Biochemist: The target is a DUF3263 domain-containing protein from Gordonia: MTVHQLRPNNERRNLPADNQTTPLDFLAQWYRHGGGSDQEIFETFGITSREYFSHILETLDDEHSDFSVATVAAIRSVARRRLWLAS

The starting binder is a nanobody, numbered sequentially along its chain: QVQLVESGGGLVQPGGSLRLSCAASGSGFLIIDMGWYRQAPGEQRESVASMDNFGTTNYADSVKGRFTISRDNAKNTVALQMNSLKPEDTAVYYCHASVFRGSRRQNYWGQGTQVTVSS

Here is the predicted structure of the unmutated complex.
Amino acid sequence: MTVHQLRPNNERRNLPADNQTTPLDFLAQWYRHGGGSDQEIFETFGITSREYFSHILETLDDEHSDFSVATVAAIRSVARRRLWLAS
Amino acid sequence: QVQLVESGGGLVQPGGSLRLSCAASGSGFLIIDMGWYRQAPGEQRESVASMDNFGTTNYADSVKGRFTISRDNAKNTVALQMNSLKPEDTAVYYCHASVFRGSRRQNYWGQGTQVTVSS
């Protein structure tokens, strides 16, 4: 089974050669500003802030990142606060 | 661990209709795109229809106007309404999801459901 050679017919079926920003990379850019607005998150990922920050916390719990311990702690803090505010 | 479970395949006469359904279950993932692919014997698997989180749809030219994709994002489900079916639509249909799992993009596939259009 080959998942990556399915070529879309007509344009948008190609997987982008350029990677879309990942949820964690987006927050690494925005955590000093409170994590990005609900609108920016929706325009980037098509999901709610609640879904987004829940995914961030799961990611940090399940994987190592290339970010420093201090940056990871700050990102986690932002994600927890945003989830609390969305509750 | 994402599991895709399909239903709705079967045998139908030309001109008939079928509705395929697929649910994604599990945890630790964020769905980006869901859709349907098909494969007939001796052919490559081809995209049939897809829909992203923004509601943007894509259809193969051969199914436009006959097939309609829909998603229920709250339930992580995708459906394919197939109308005006032709013998050429005979194939195994596979549910597909593209997800973020952690920091990585991953693709998941269902086991497939047979659709047979025959007199």

Structural biologist: All structures and binding effects here come from computation, not measurement.

Biochemist: How does Phe29Ile in the binder affect affinity?

Structural biologist: It has no discernible predicted effect, so we keep the starting design. Phe29, in CDR1, only grazes target His55 and Glu58, so there may be little to lose, though the candidate's placement is uncertain.

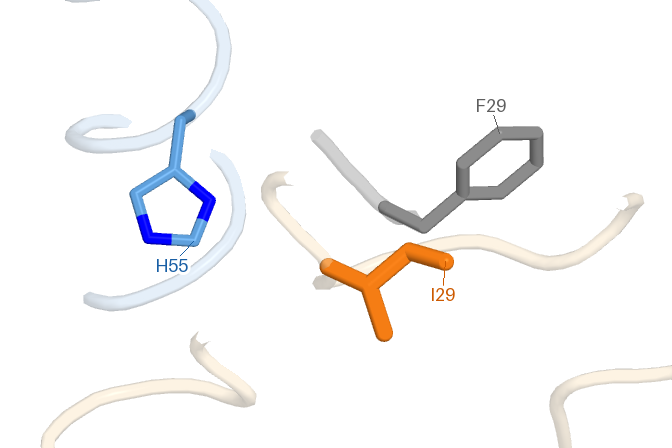
Phe29Ile near target His55, with the old side chain gray, the new one orange and target residues blue. Only one of the repeated predictions is pictured each time, with dashes for its possible hydrogen bonds; only those that persist from model to model count as bonds in the text.

Biochemist: Which way does binding move with Tyr59Arg/Arg101Asp?

Structural biologist: Downward, in the prediction. Tyr59 in CDR2 has no stable contact, while Arg101 in CDR3 brushes target Glu63. Aspartate might repel that glutamate, but with two mutations and no reliable bound structure, the cause stays open.

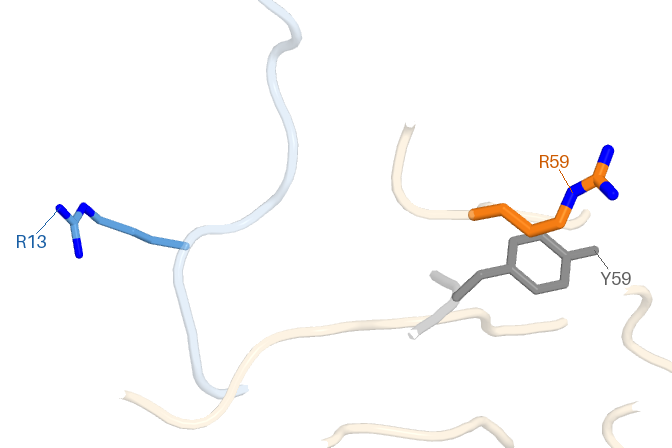
Tyr59Arg with target Arg13.

Biochemist: Does Phe29Ile/Leu30Tyr/Tyr59Gln enhance binding?

Structural biologist: No, it reduces predicted binding. Of these positions, only Leu30 in CDR1 is well packed, against target Ile47 and His55. Tyrosine may be too bulky there, but its effect isn't isolated and the new contacts are uncertain.

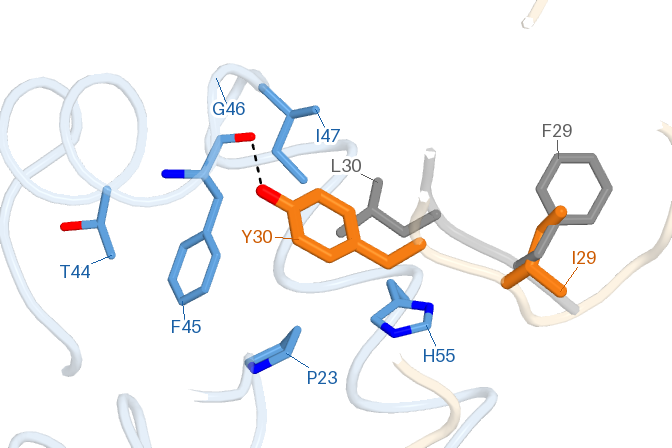
Leu30Tyr and Phe29Ile with target Pro23, Ile47 and His55.

Biochemist: What does Leu30Gln alone do to affinity?

Structural biologist: Predicted affinity decreases, and no convincing binding mode emerges. A polar amide probably cannot replace leucine's nonpolar packing against target Ile47 and His55, so Leu30 stays.

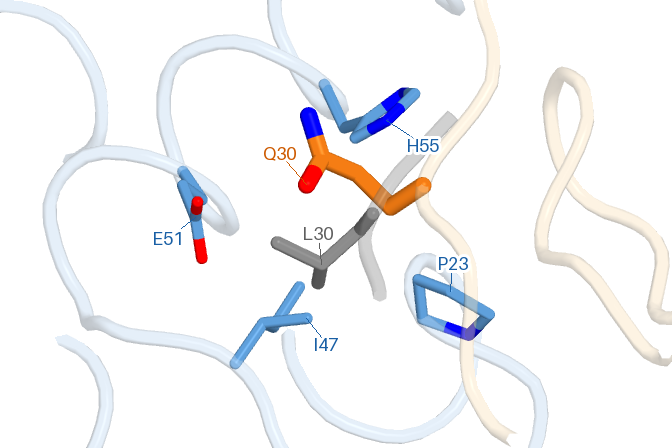
Leu30Gln with target Pro23, Ile47, Glu51 and His55.

Biochemist: Where does Arg104Ser/Gln106Ser take binding?

Structural biologist: Nowhere; predicted binding stays flat, so neither mutation is kept. The binder shifts, but these CDR3 positions make no lasting contact before or after.

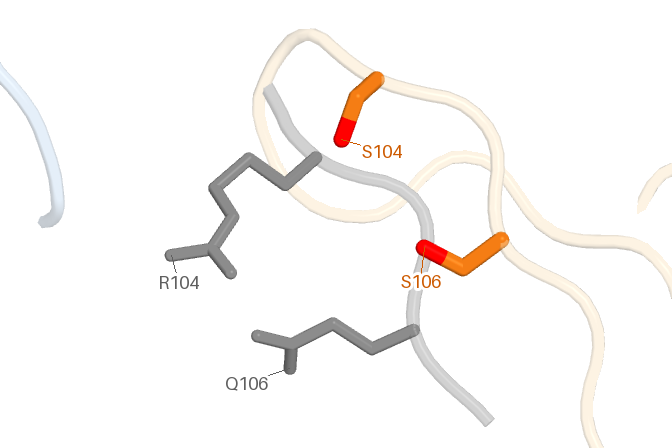
Arg104Ser/Gln106Ser, with no target residue close enough to draw.

Biochemist: Does Phe54Gly strengthen binding?

Structural biologist: No, it is predicted to weaken it. The Phe54 ring in CDR2 rests against target Glu43, Phe45 and Gly46. The candidate can't be placed confidently, but glycine has no side chain to cover that surface, which likely explains the loss.

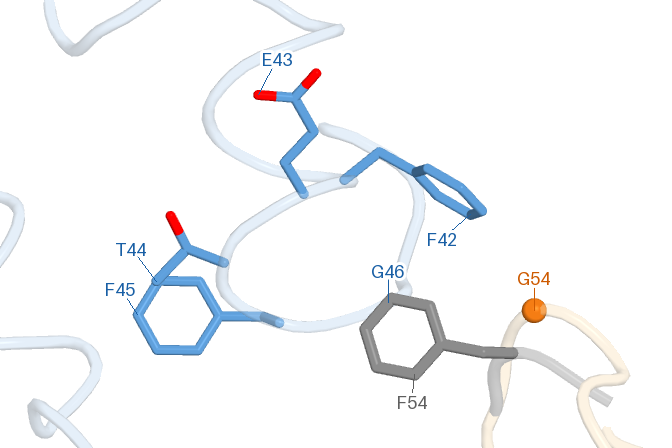
Phe54Gly with target Phe42 through Gly46.

Biochemist: What is the effect of Gly28Ala on affinity?

Structural biologist: Predicted affinity increases, making this the best design so far. Gly28 in CDR1 only skims target Glu58; alanine hydrogen-bonds to it through its own backbone and nestles against Glu58 and Asp62. The binder repositions, and its Arg101 gains a salt bridge to target Asp62. The methyl group may both add packing and steady the loop.

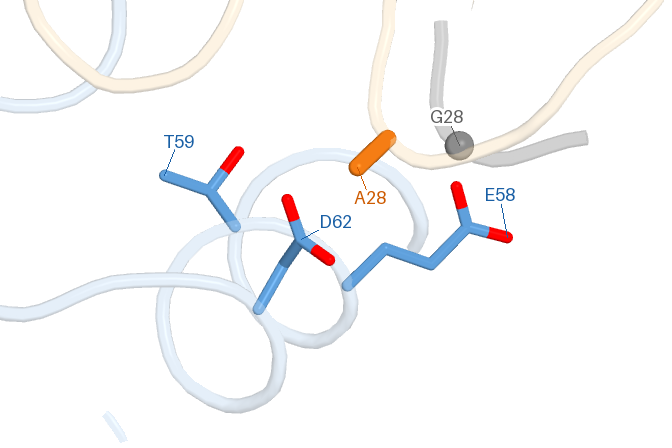
Gly28Ala with target Glu58, Thr59 and Asp62.

Biochemist: On that background, which way does Phe54Tyr move binding?

Structural biologist: Computed binding stays level, so the mutation isn't adopted. In a shifted arrangement, tyrosine still leans on target Glu43 and Gly46 and adds hydrogen bonds to the backbone of Glu43, Thr44 and Phe45. The cost of stripping water from those polar groups may offset the new bonds.

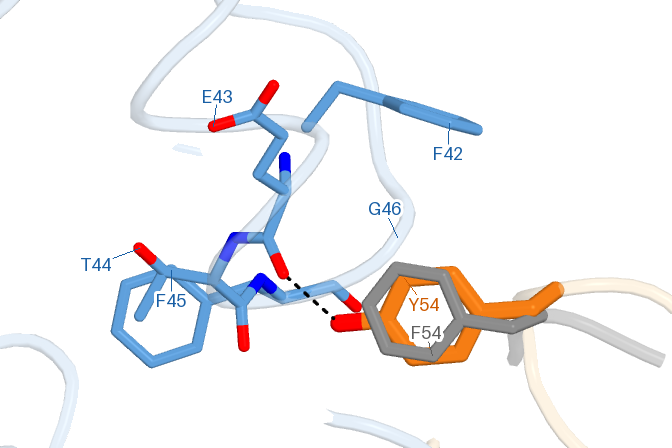
Phe54Tyr with target Phe42 through Gly46.

Biochemist: Does Asp33Val improve binding?

Structural biologist: No, predicted binding is essentially unaltered, and the best design so far stands. The binder moves, but neither residue at this CDR1 position steadily touches the target.

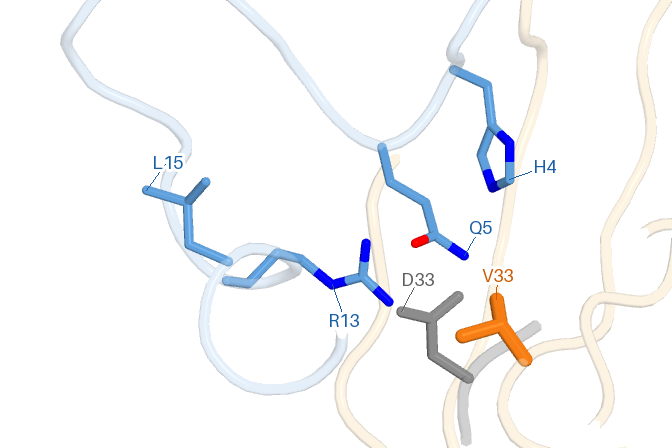
Asp33Val with target His4, Gln5, Arg13 and Leu15.

Biochemist: How does affinity respond to Asp33Val/Phe54Tyr together?

Structural biologist: It is predicted to increase, and both carry forward. The binder resettles, with Tyr54 hydrogen-bonding along the target backbone from Phe42 to Gly46, where a helix ends, and lying against Phe42, Glu43 and Gly46. Helix ends often expose backbone groups that suit a hydroxyl. Yet neither mutation helps alone, and Val33 still lacks a stable contact, so its part is unexplained.

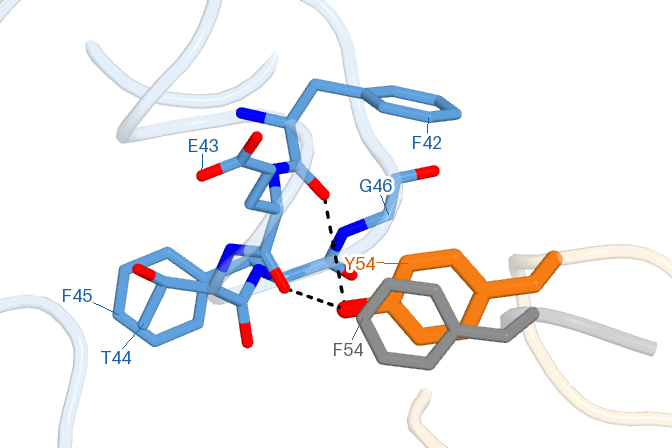
Phe54Tyr in the paired candidate, with target Phe42 through Gly46.

Biochemist: Which direction does binding go with Ala28Tyr?

Structural biologist: Sharply downward, by prediction, with no dependable bound structure. Alanine sits against target Glu58 and Asp62, its backbone bonded to Glu58. That helix surface seems to leave room for a methyl group but not a large ring.

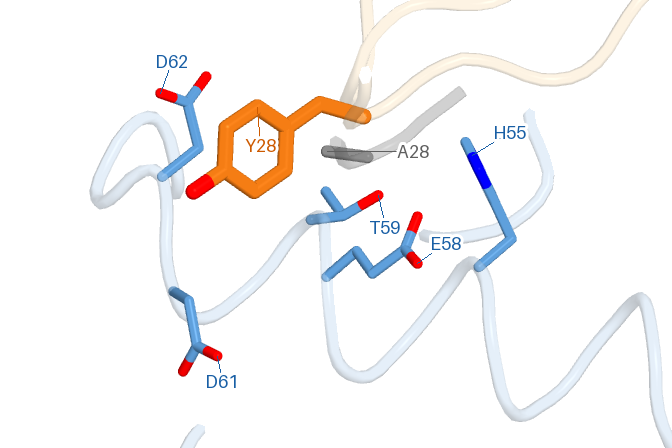
Ala28Tyr with target His55, Glu58 and Asp62.

Biochemist: Does Phe29Ile/Ile32Leu/Ser98Asp enhance binding?

Structural biologist: Yes, it enhances predicted binding, and all three join the best design so far. Ile29 remains peripheral. Positions 32 and 98 start without stable contacts; now Leu32 in CDR1 presses against target Pro16, and Asp98 in CDR3 grazes it. As the binder shifts, Val33 also meets Pro16, Ser103 hydrogen-bonds to target Glu63, and Phe100 leaves target Phe45. Nonpolar packing around the proline plausibly helps, but no single mutation can take the credit.

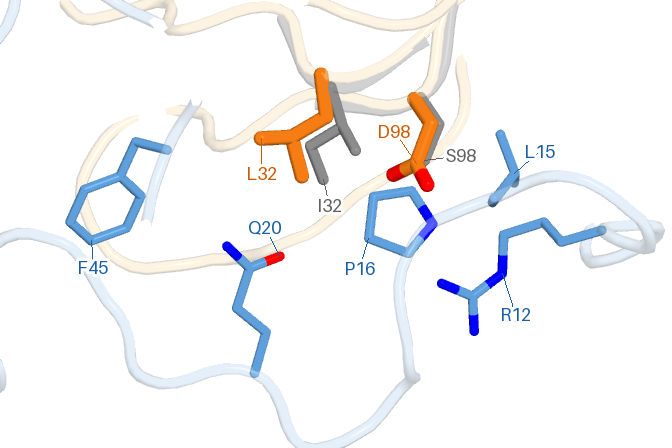
Ile32Leu and Ser98Asp with target Leu15, Pro16 and Gln20, the old binder overlaid on the new pose.

Biochemist: What happens to affinity with Ser50Leu/Phe100Trp?

Structural biologist: Modelled affinity decreases. Leu50 in CDR2 gains contacts with target Leu6 and Pro8. In CDR3, Phe100 lies on target Gln20, Thr22 and Pro23, whereas tryptophan trades Gln20 for Thr21. The binder shifts and its Val33 loses target Pro16, which may outweigh the gains; either mutation could be responsible.

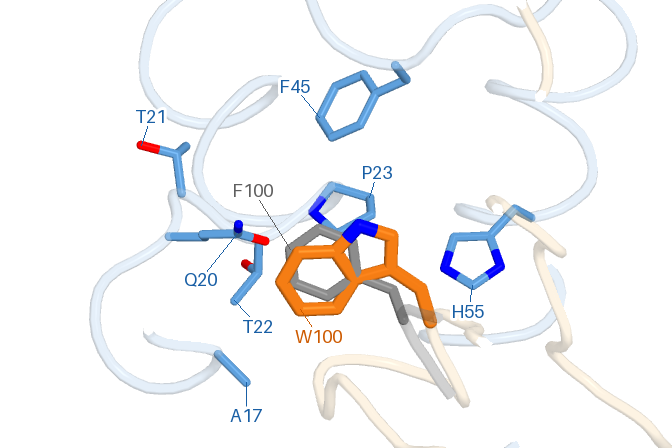
Phe100Trp with target Gln20, Thr21, Thr22 and Pro23.

Biochemist: Which way does Val99Leu move binding?

Structural biologist: Upward, in the prediction, so it is kept. Neither side chain at this CDR3 position steadily engages the target, so the contacts don't explain the gain.

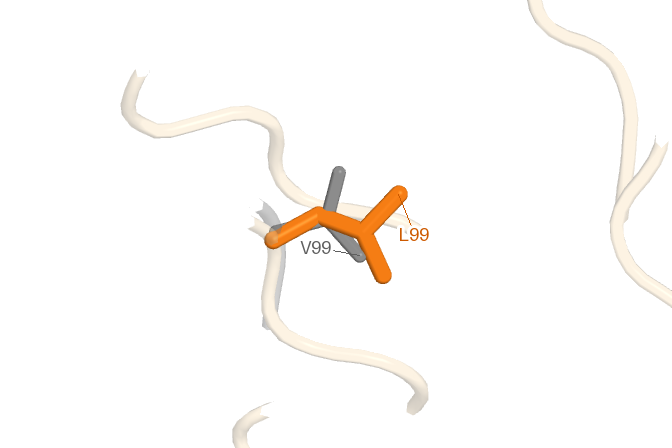
Val99Leu, with no target residue close enough to draw.

Biochemist: Does Thr56Asn strengthen binding?

Structural biologist: No, expected binding is about the same, and Thr56 stays. This CDR2 threonine has no lasting contact, and asparagine only brushes target Arg13 and Asn14.

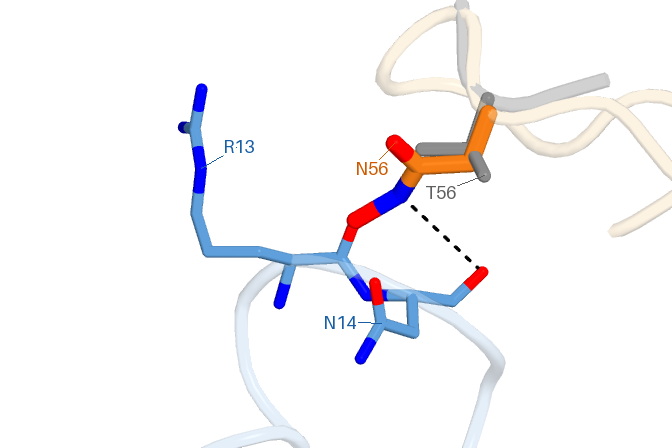
Thr56Asn with target Arg13 and Asn14.

Biochemist: How does Phe100His affect affinity?

Structural biologist: Predicted affinity falls steeply. Histidine keeps the contacts with target Thr22 and Pro23 but loses Gln20, and binder Val33 again parts from target Pro16. A smaller, more polar ring probably fits this patch less well than phenylalanine.

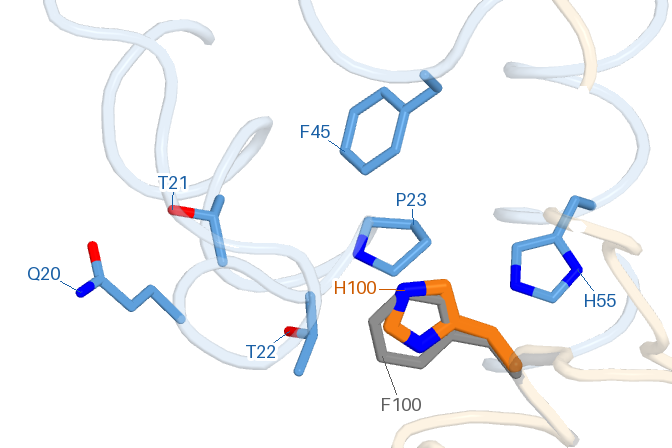
Phe100His with target Gln20, Thr22 and Pro23.

Biochemist: Where does binding go with Ala28Pro/Leu32Pro?

Structural biologist: Far downward, by prediction, and the new contacts are uncertain. Ala28's backbone hydrogen-bonds to target His55 and Glu58, while Leu32 covers target Pro16. Proline lacks a backbone NH and restricts the chain's shape, so either mutation could disrupt CDR1.

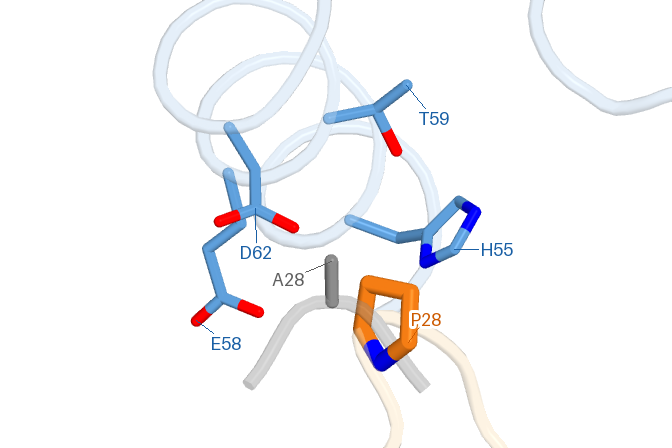
Ala28Pro overlaid on the earlier design's pose, with target His55, Glu58, Thr59 and Asp62.

Biochemist: Which design is best overall?

Structural biologist: The one carrying Gly28Ala/Phe29Ile/Ile32Leu/Asp33Val/Phe54Tyr/Ser98Asp/Val99Leu. It is predicted to bind far better than the start, with a confidently modelled interface: QVQLVESGGGLVQPGGSLRLSCAASGSAILILVMGWYRQAPGEQRESVASMDNYGTTNYADSVKGRFTISRDNAKNTVALQMNSLKPEDTAVYYCHADLFRGSRRQNYWGQGTQVTVSS

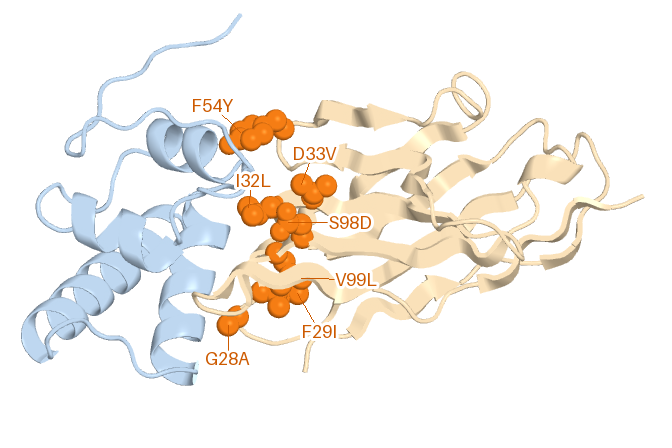
The final complex, with the target pale blue, the binder pale orange and mutated side chains as orange spheres.

Biochemist: So what does this target want from a binder?

Structural biologist: The predictions favor closely fitted nonpolar side chains: a small Ala28 against target Glu58, Leu30 on target Pro23, Ile47 and His55, Leu32 and Val33 around target Pro16, and Phe100 on target Gln20, Thr22 and Pro23. Position 54 suits an aromatic ring, with tyrosine preferred alongside Val33, and Leu99 helps without a steady contact.

Polar contacts complete the modelled interface. Binder Asn53 and Tyr54 bond to the target backbone around Phe42 to Gly46, and Arg105 to that of Ala17. Binder Arg101 pairs with target Asp62, the Gly102 backbone with His55, and Ser103 with Glu63.

The predictions disfavor a bulky ring at binder position 28, glutamine at 30, glycine at 54 and histidine at 100. Prolines in CDR1, Tyr30, Trp100 and Asp101 also look risky, though each appears only in combination with other mutations.